# Designing a minibinder for Peptidase E

The target is Peptidase E from Bacteroidota.

Target sequence: MKHLKYFTLLIVIPLLAFSVHKYYISLCEIEYVEEQKSIQITLGMFIDDLEVTLNKSNDTILNLATTDEVKNIDKYYKSYLNKHFKIIVNNKLQIYNYIGKEYDGDLVRFYLEITNIKSINSIEVINNCLFETFEDQENIIKIKANNINKTFYLNRKNDKGLLKF

Starting binder: MKYRFFQFYYNKETDMLIALAKADNGNYYIFLIQGERIRRIDLPPGASKEDARVLGKFLVHKYKGFEEVPN

All structures and effects on binding described here are computed predictions, not measurements.

## The binder's helix and fourth strand

The starting binder is the first template, the design to beat. What happens when its Leu55 changes to Val and Phe58 to Trp?

Result: The candidate ranks worse. Trp58 keeps this helix position's packing and adds a hydrogen bond to target Gln40, but Val55 no longer reaches target Tyr111. Binder Leu59 also loses Tyr111, and binder His61 its hydrogen bond to target Glu31. Thinner hydrophobic cover on Tyr111 may contribute.

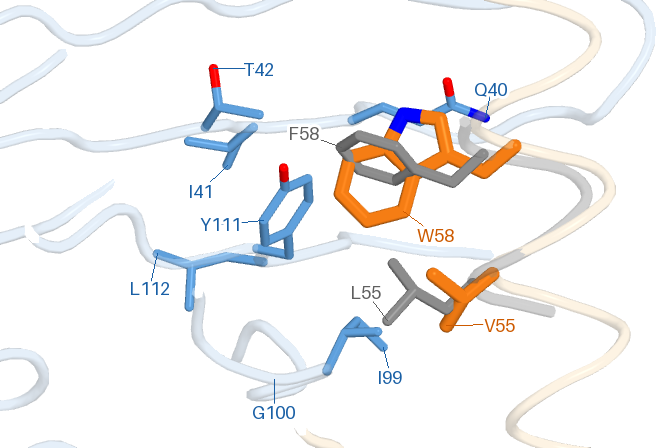
Phe58 to Trp and Leu55 to Val, with old side chains gray, new ones orange, and target residues including Gln40, Ile99 and Tyr111 blue. The close-ups each come from a single predicted structure, whose polar contacts are dashed; some don't hold up in repeat predictions, and the text doesn't count them.

How does the binder fare with Arg40 to Lys, Ile41 to Pro, Asp42 to Pro and Leu55 to Phe?

Result: It ranks far worse, and cannot be placed reliably on the target. In the template, binder Ile41 rests on target Glu102 and Tyr111, while Asp42 shares a backbone hydrogen bond with target Lys101. Proline lacks an amide hydrogen and fits strands poorly, so it may disrupt this pairing.

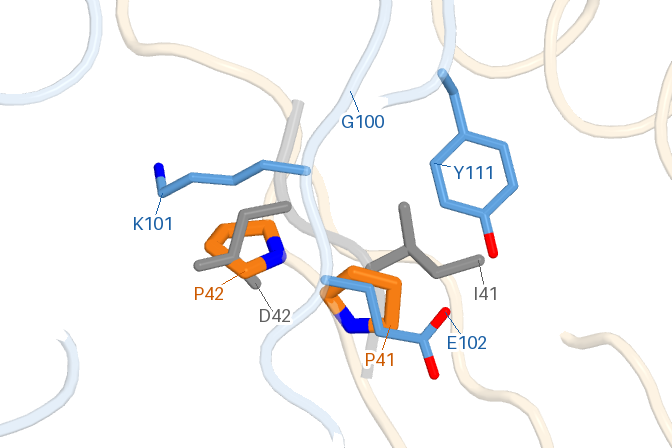
Ile41 to Pro and Asp42 to Pro, overlaid on the template's pose beside target Lys101, Glu102 and Tyr111.

## The rim and beyond

What is the effect of Asp51 to Lys with Phe66 to Leu?

Result: The pair is predicted to boost binding, and this candidate becomes the template. Neither position touches the target consistently before or after, so contacts do not explain the gain.

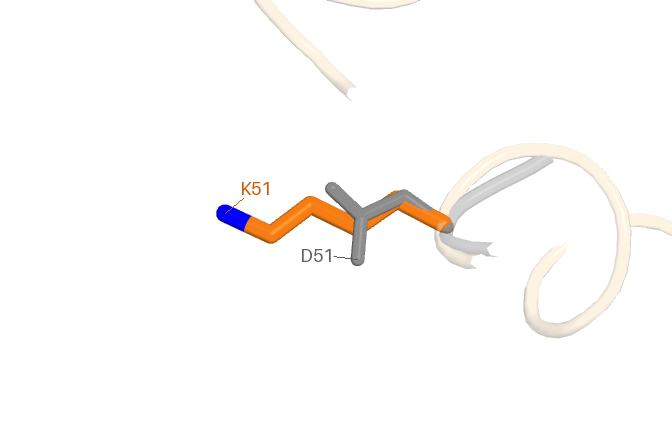
Asp51 to Lys, with no target residue near enough to draw.

How does Val54 to Arg compare with the template?

Result: It ranks worse. Val54 only grazes target Glu113, whereas Arg54 forms a salt bridge with it. An exposed charge pair may not repay the cost of restraining a long side chain and displacing its water.

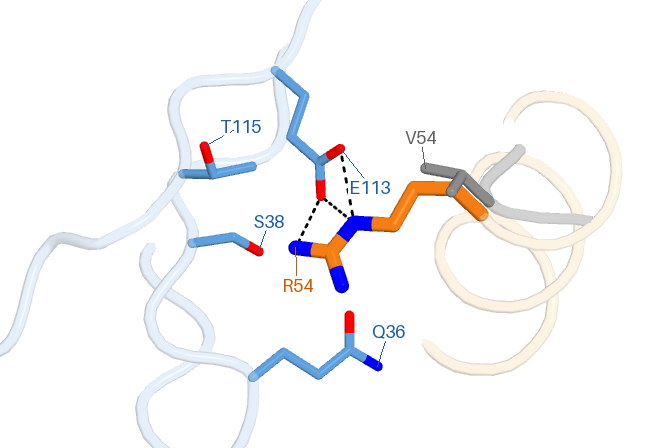
Val54 to Arg near target Gln36, Ser38, Glu113 and Thr115.

## The fourth strand and its adjoining loop

What follows from Thr14 to Ser, Met16 to Arg, Asp42 to Glu and Lys49 to Glu?

Result: Together they are predicted to diminish binding. Glu42 retains the backbone bond to target Lys101 and adds packing and a salt bridge there. The other positions have no lasting target contact, leaving the decline unexplained.

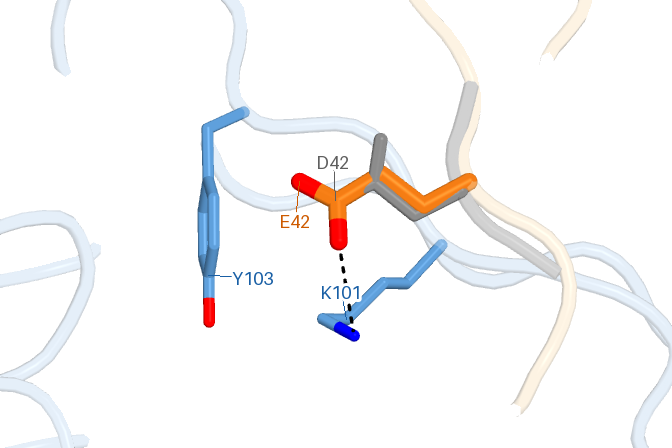
Asp42 to Glu beside target Lys101 and Tyr103.

What about Glu13 to Lys, Asp42 to Glu, Leu43 to Ala and Lys51 to Glu?

Result: This candidate also ranks worse. Glu42 again bridges to target Lys101, and binder Pro44 and Lys57 gain packing on target Ile99 and Gln36, respectively. However, binder Arg39 loses its salt bridge to target Asp104, and binder Ile41 leaves target Gly100. No single mutation can be blamed.

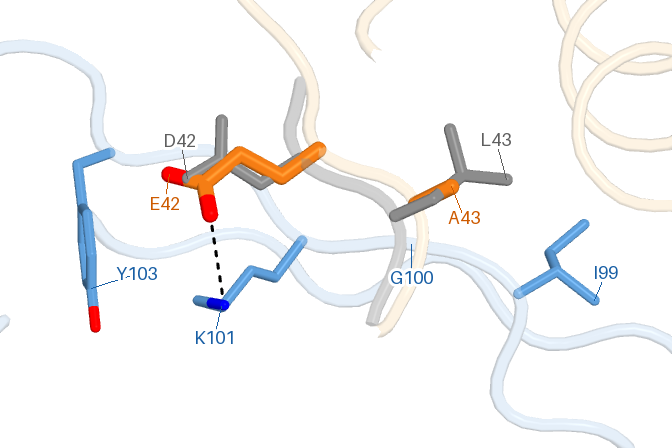
Asp42 to Glu and Leu43 to Ala near target Ile99, Gly100 and Lys101.

Does Pro45 to Ser alone alter the ranking?

Result: It ranks about the same, so the template stays. Either residue merely brushes target Asp74.

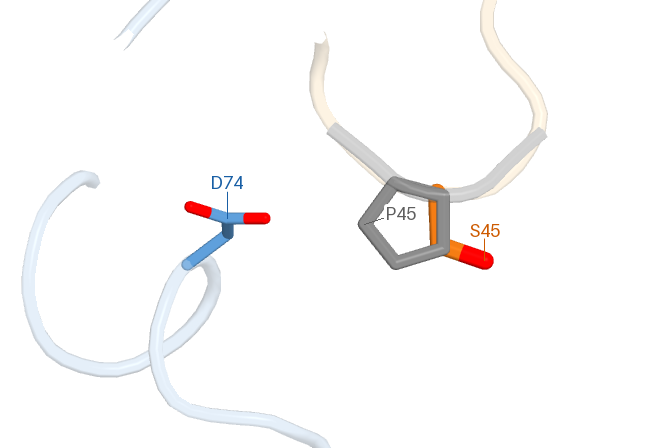
Pro45 to Ser beside target Asp74.

What happens when Ile18 to Met, Lys22 to Gln, Leu43 to Ala and Pro45 to Ser are combined?

Result: The candidate ranks better, and all four mutations enter the template. Ser45 makes a backbone hydrogen bond to target Asp74, binder Asp42 gains a salt bridge to target Lys101, and binder Pro44 and Val54 settle against target Ile99. Ala43 makes only light contact, and positions 18 and 22 none that persists. The loop may sit more favorably, offsetting lost contacts with target Asp104 and Gly100, but the credit belongs to the set.

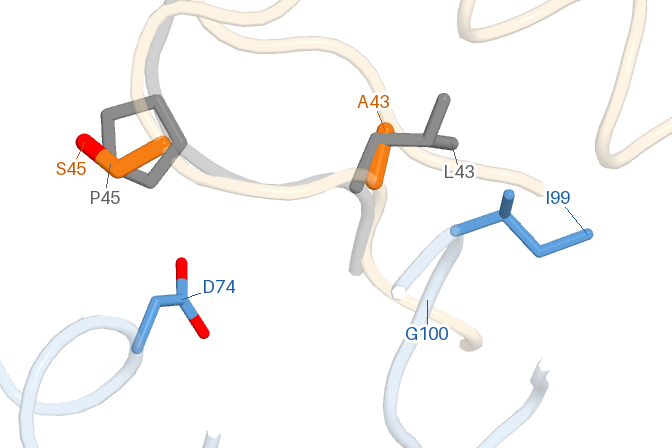
Leu43 to Ala and Pro45 to Ser near target Asp74, Ile99 and Gly100.

## Around target Ile99 and Tyr111

How does the helix respond to Leu55 to Phe with Phe58 to Ile?

Result: The pair is predicted to diminish binding sharply. Phe58 spans target Gln40, Ile41, Thr42, Ile99 and Tyr111, whereas Ile58 reaches only Ile99 and Glu113. Phe55 keeps target Ile99 but loses Gly100 and Tyr111. Both positions remain hydrophobic, which suggests that shape matters on this patch.

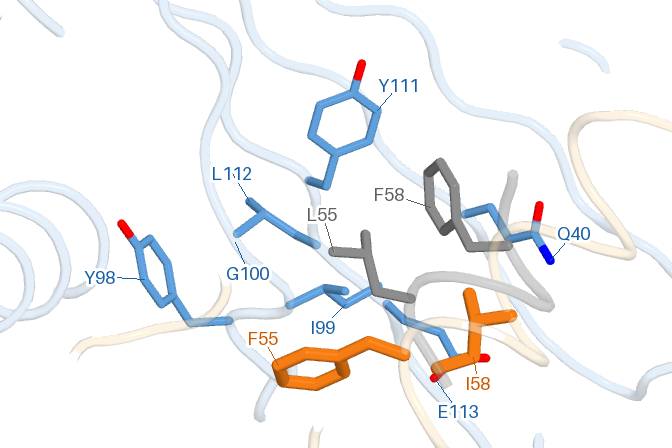
Phe58 to Ile and Leu55 to Phe against target Gln40, Ile99, Tyr111 and Glu113.

Where does Ala43 to Tyr rank?

Result: It ranks far worse than the template. Like alanine, tyrosine only skims target Ile99 and Gly100, adding a light touch on Asp74, while binder Leu55 loses its packing on Gly100. The bulky ring may disturb how the loop and helix fit together.

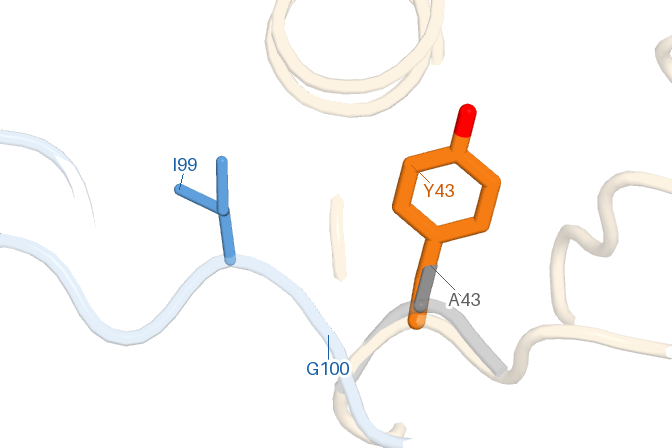
Ala43 to Tyr beside target Ile99 and Gly100.

What comes of Arg37 to Val, Asp42 to Thr, Leu59 to Val and Lys64 to Thr?

Result: Predicted binding is greatly diminished. Val37 loses the salt bridge to target Asp104, and Thr42 the one to target Lys101, though its backbone bond survives. Val59 scarcely reaches target Tyr111, and Thr64 gives up a faint contact with target Glu31. The losses in charge pairing and packing probably add up.

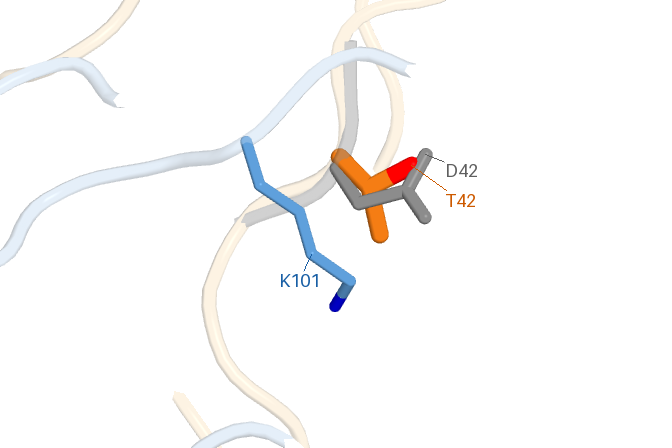
Asp42 to Thr beside target Lys101.

How does Phe58 to Met fare?

Result: The ranking is essentially unchanged, and the template keeps Phe58. Met58 loses target Thr42 but still covers target Gln40, Ile41, Ile99 and Tyr111. A flexible hydrophobic chain can apparently stand in for the ring.

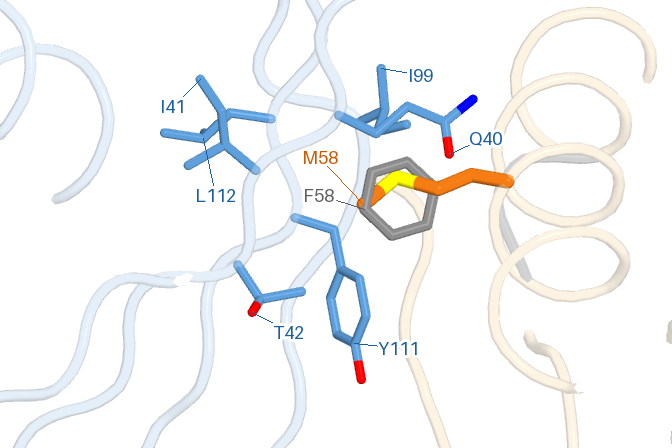
Phe58 to Met against target Gln40, Ile41, Thr42, Ile99 and Tyr111.

## The loops and the strand pairing

What does Glu68 to Phe do?

Result: It is predicted to boost binding and joins the template. Neither residue at this loop position has a stable target contact, so the interface offers no direct explanation.

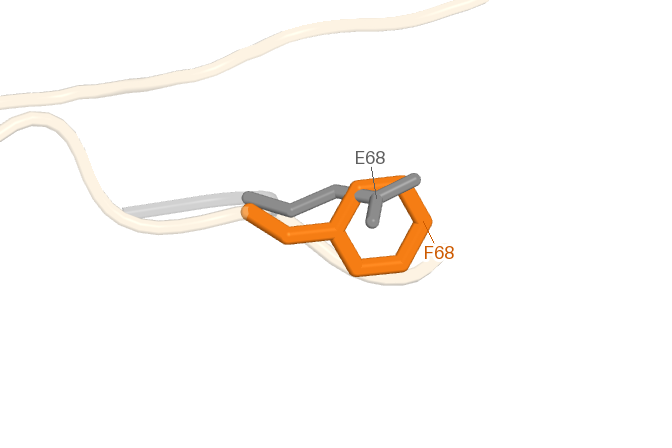
Glu68 to Phe, with no target residue close enough to show.

How do Gln22 to Arg, Ser45 to Pro, Val54 to Ala and Lys64 to Gly perform together?

Result: The candidate ranks roughly level with the template and is not kept. Pro45 replaces the hydrogen bond to target Asp74 with packing, Ala54 loses target Ile99, and binder Phe58 loses target Thr42. Positions 22 and 64 have little or no contact to lose. The missing interactions seem dispensable in this combination.

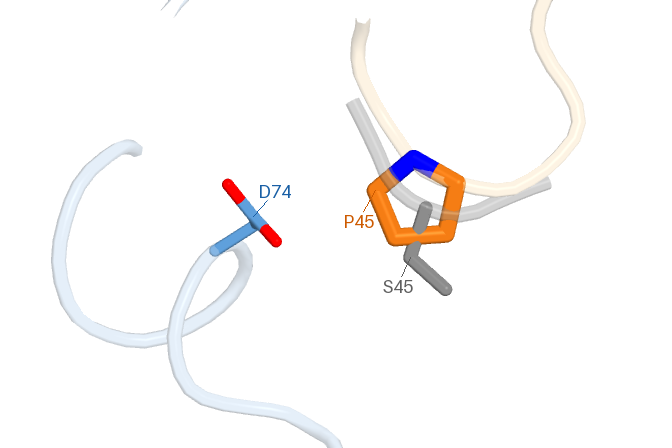
Ser45 to Pro beside target Asp74.

What is the outcome of Arg40 to Pro with Val54 to Met?

Result: This pair ranks far worse. The binder shifts on the target, and Met54 only grazes target Asn97, Ile99 and Glu113, whereas valine packs against Ile99. Position 40 makes slight contact either way, so proline may act by distorting the strand, although neither mutation is tested alone.

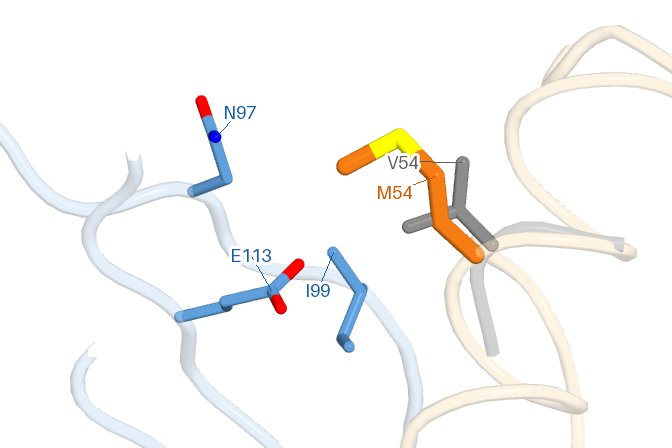
Val54 to Met near target Asn97, Ile99 and Glu113.

Where does a candidate with Arg37 to His, Ala43 to Tyr, Pro44 to Asp and Phe58 to Tyr stand?

Result: It is predicted to diminish binding substantially. His37 loses the salt bridge to target Asp104. Tyr58 hydrogen-bonds to the backbone of target Ile41 but leaves target Thr42 and Ile99. Tyr43 packs against Ile99, and Asp44 gains a backbone bond to it and a salt bridge to target Lys78, while approaching the like-charged target Asp74. The new contacts apparently cannot offset the losses and repulsion.

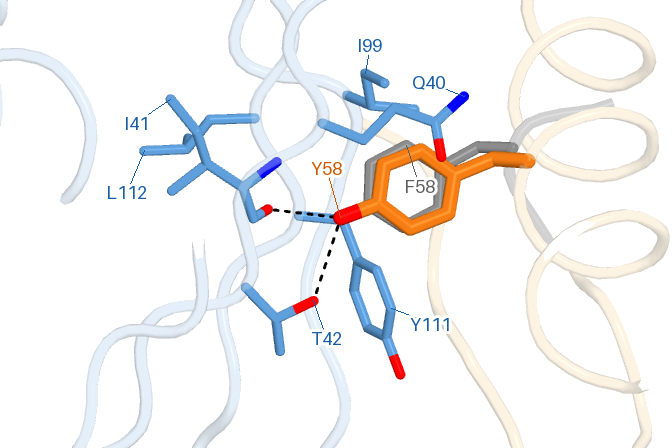
Phe58 to Tyr against target Gln40, Ile41, Thr42, Ile99 and Tyr111.

What happens with Asp42 to His?

Result: The candidate ranks worse. His42 preserves the backbone bond and packing with target Lys101 but loses the salt bridge. Negative charge therefore seems useful here, though the Glu42 candidates show that a bridge guarantees no overall gain.

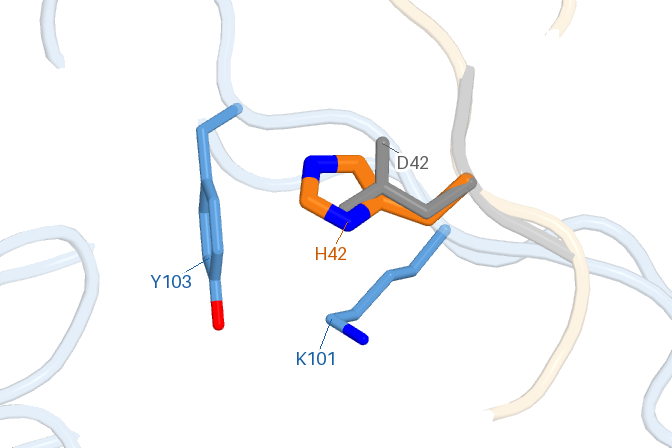
Asp42 to His beside target Lys101 and Tyr103.

## The whole interface

The best design carries Ile18 to Met, Lys22 to Gln, Leu43 to Ala, Pro45 to Ser, Asp51 to Lys, Phe66 to Leu and Glu68 to Phe. It ranks far better than the starting binder, with a confidently predicted interface.

Final binder: MKYRFFQFYYNKETDMLMALAQADNGNYYIFLIQGERIRRIDAPSGASKEKARVLGKFLVHKYKGLEFVPN

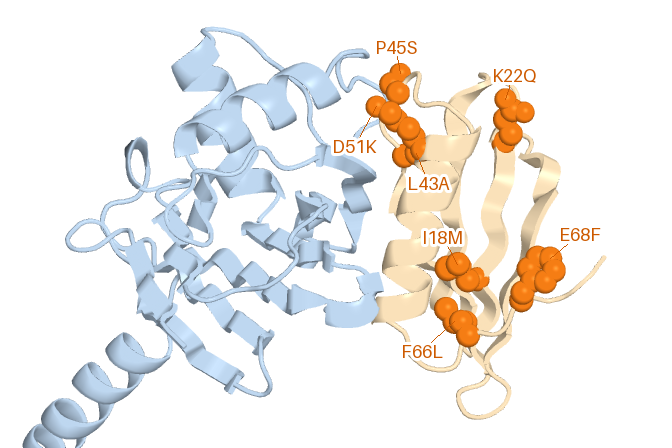
The final complex, with the target pale blue, the binder pale orange and side chains that differ from the start as orange spheres.

The predictions favor a hydrophobic helix face over target Ile99 and Tyr111, with leucine at binder positions 55 and 59 and phenylalanine or methionine at 58. Alongside, binder His61 and Lys62 make polar contacts with target Glu31 and Glu29, though neither is varied.

In the binder's fourth strand, they favor intact backbone pairing and complementary charges: Arg37 with target Asp104, Arg39 with target Glu102, and Asp42 with target Lys101. Binder Ile41 and Pro44 supply nonpolar packing, and position 43 does much better with alanine than tyrosine. Away from the interface, binder Phe68 and the Lys51 and Leu66 pair are favored for reasons the contacts do not reveal.

The predictions argue against prolines in the fourth strand, arginine at binder position 54, and combinations that uncover target Tyr111 or remove binder Arg37. An added hydrogen bond or salt bridge is not, by itself, a sign of a better design.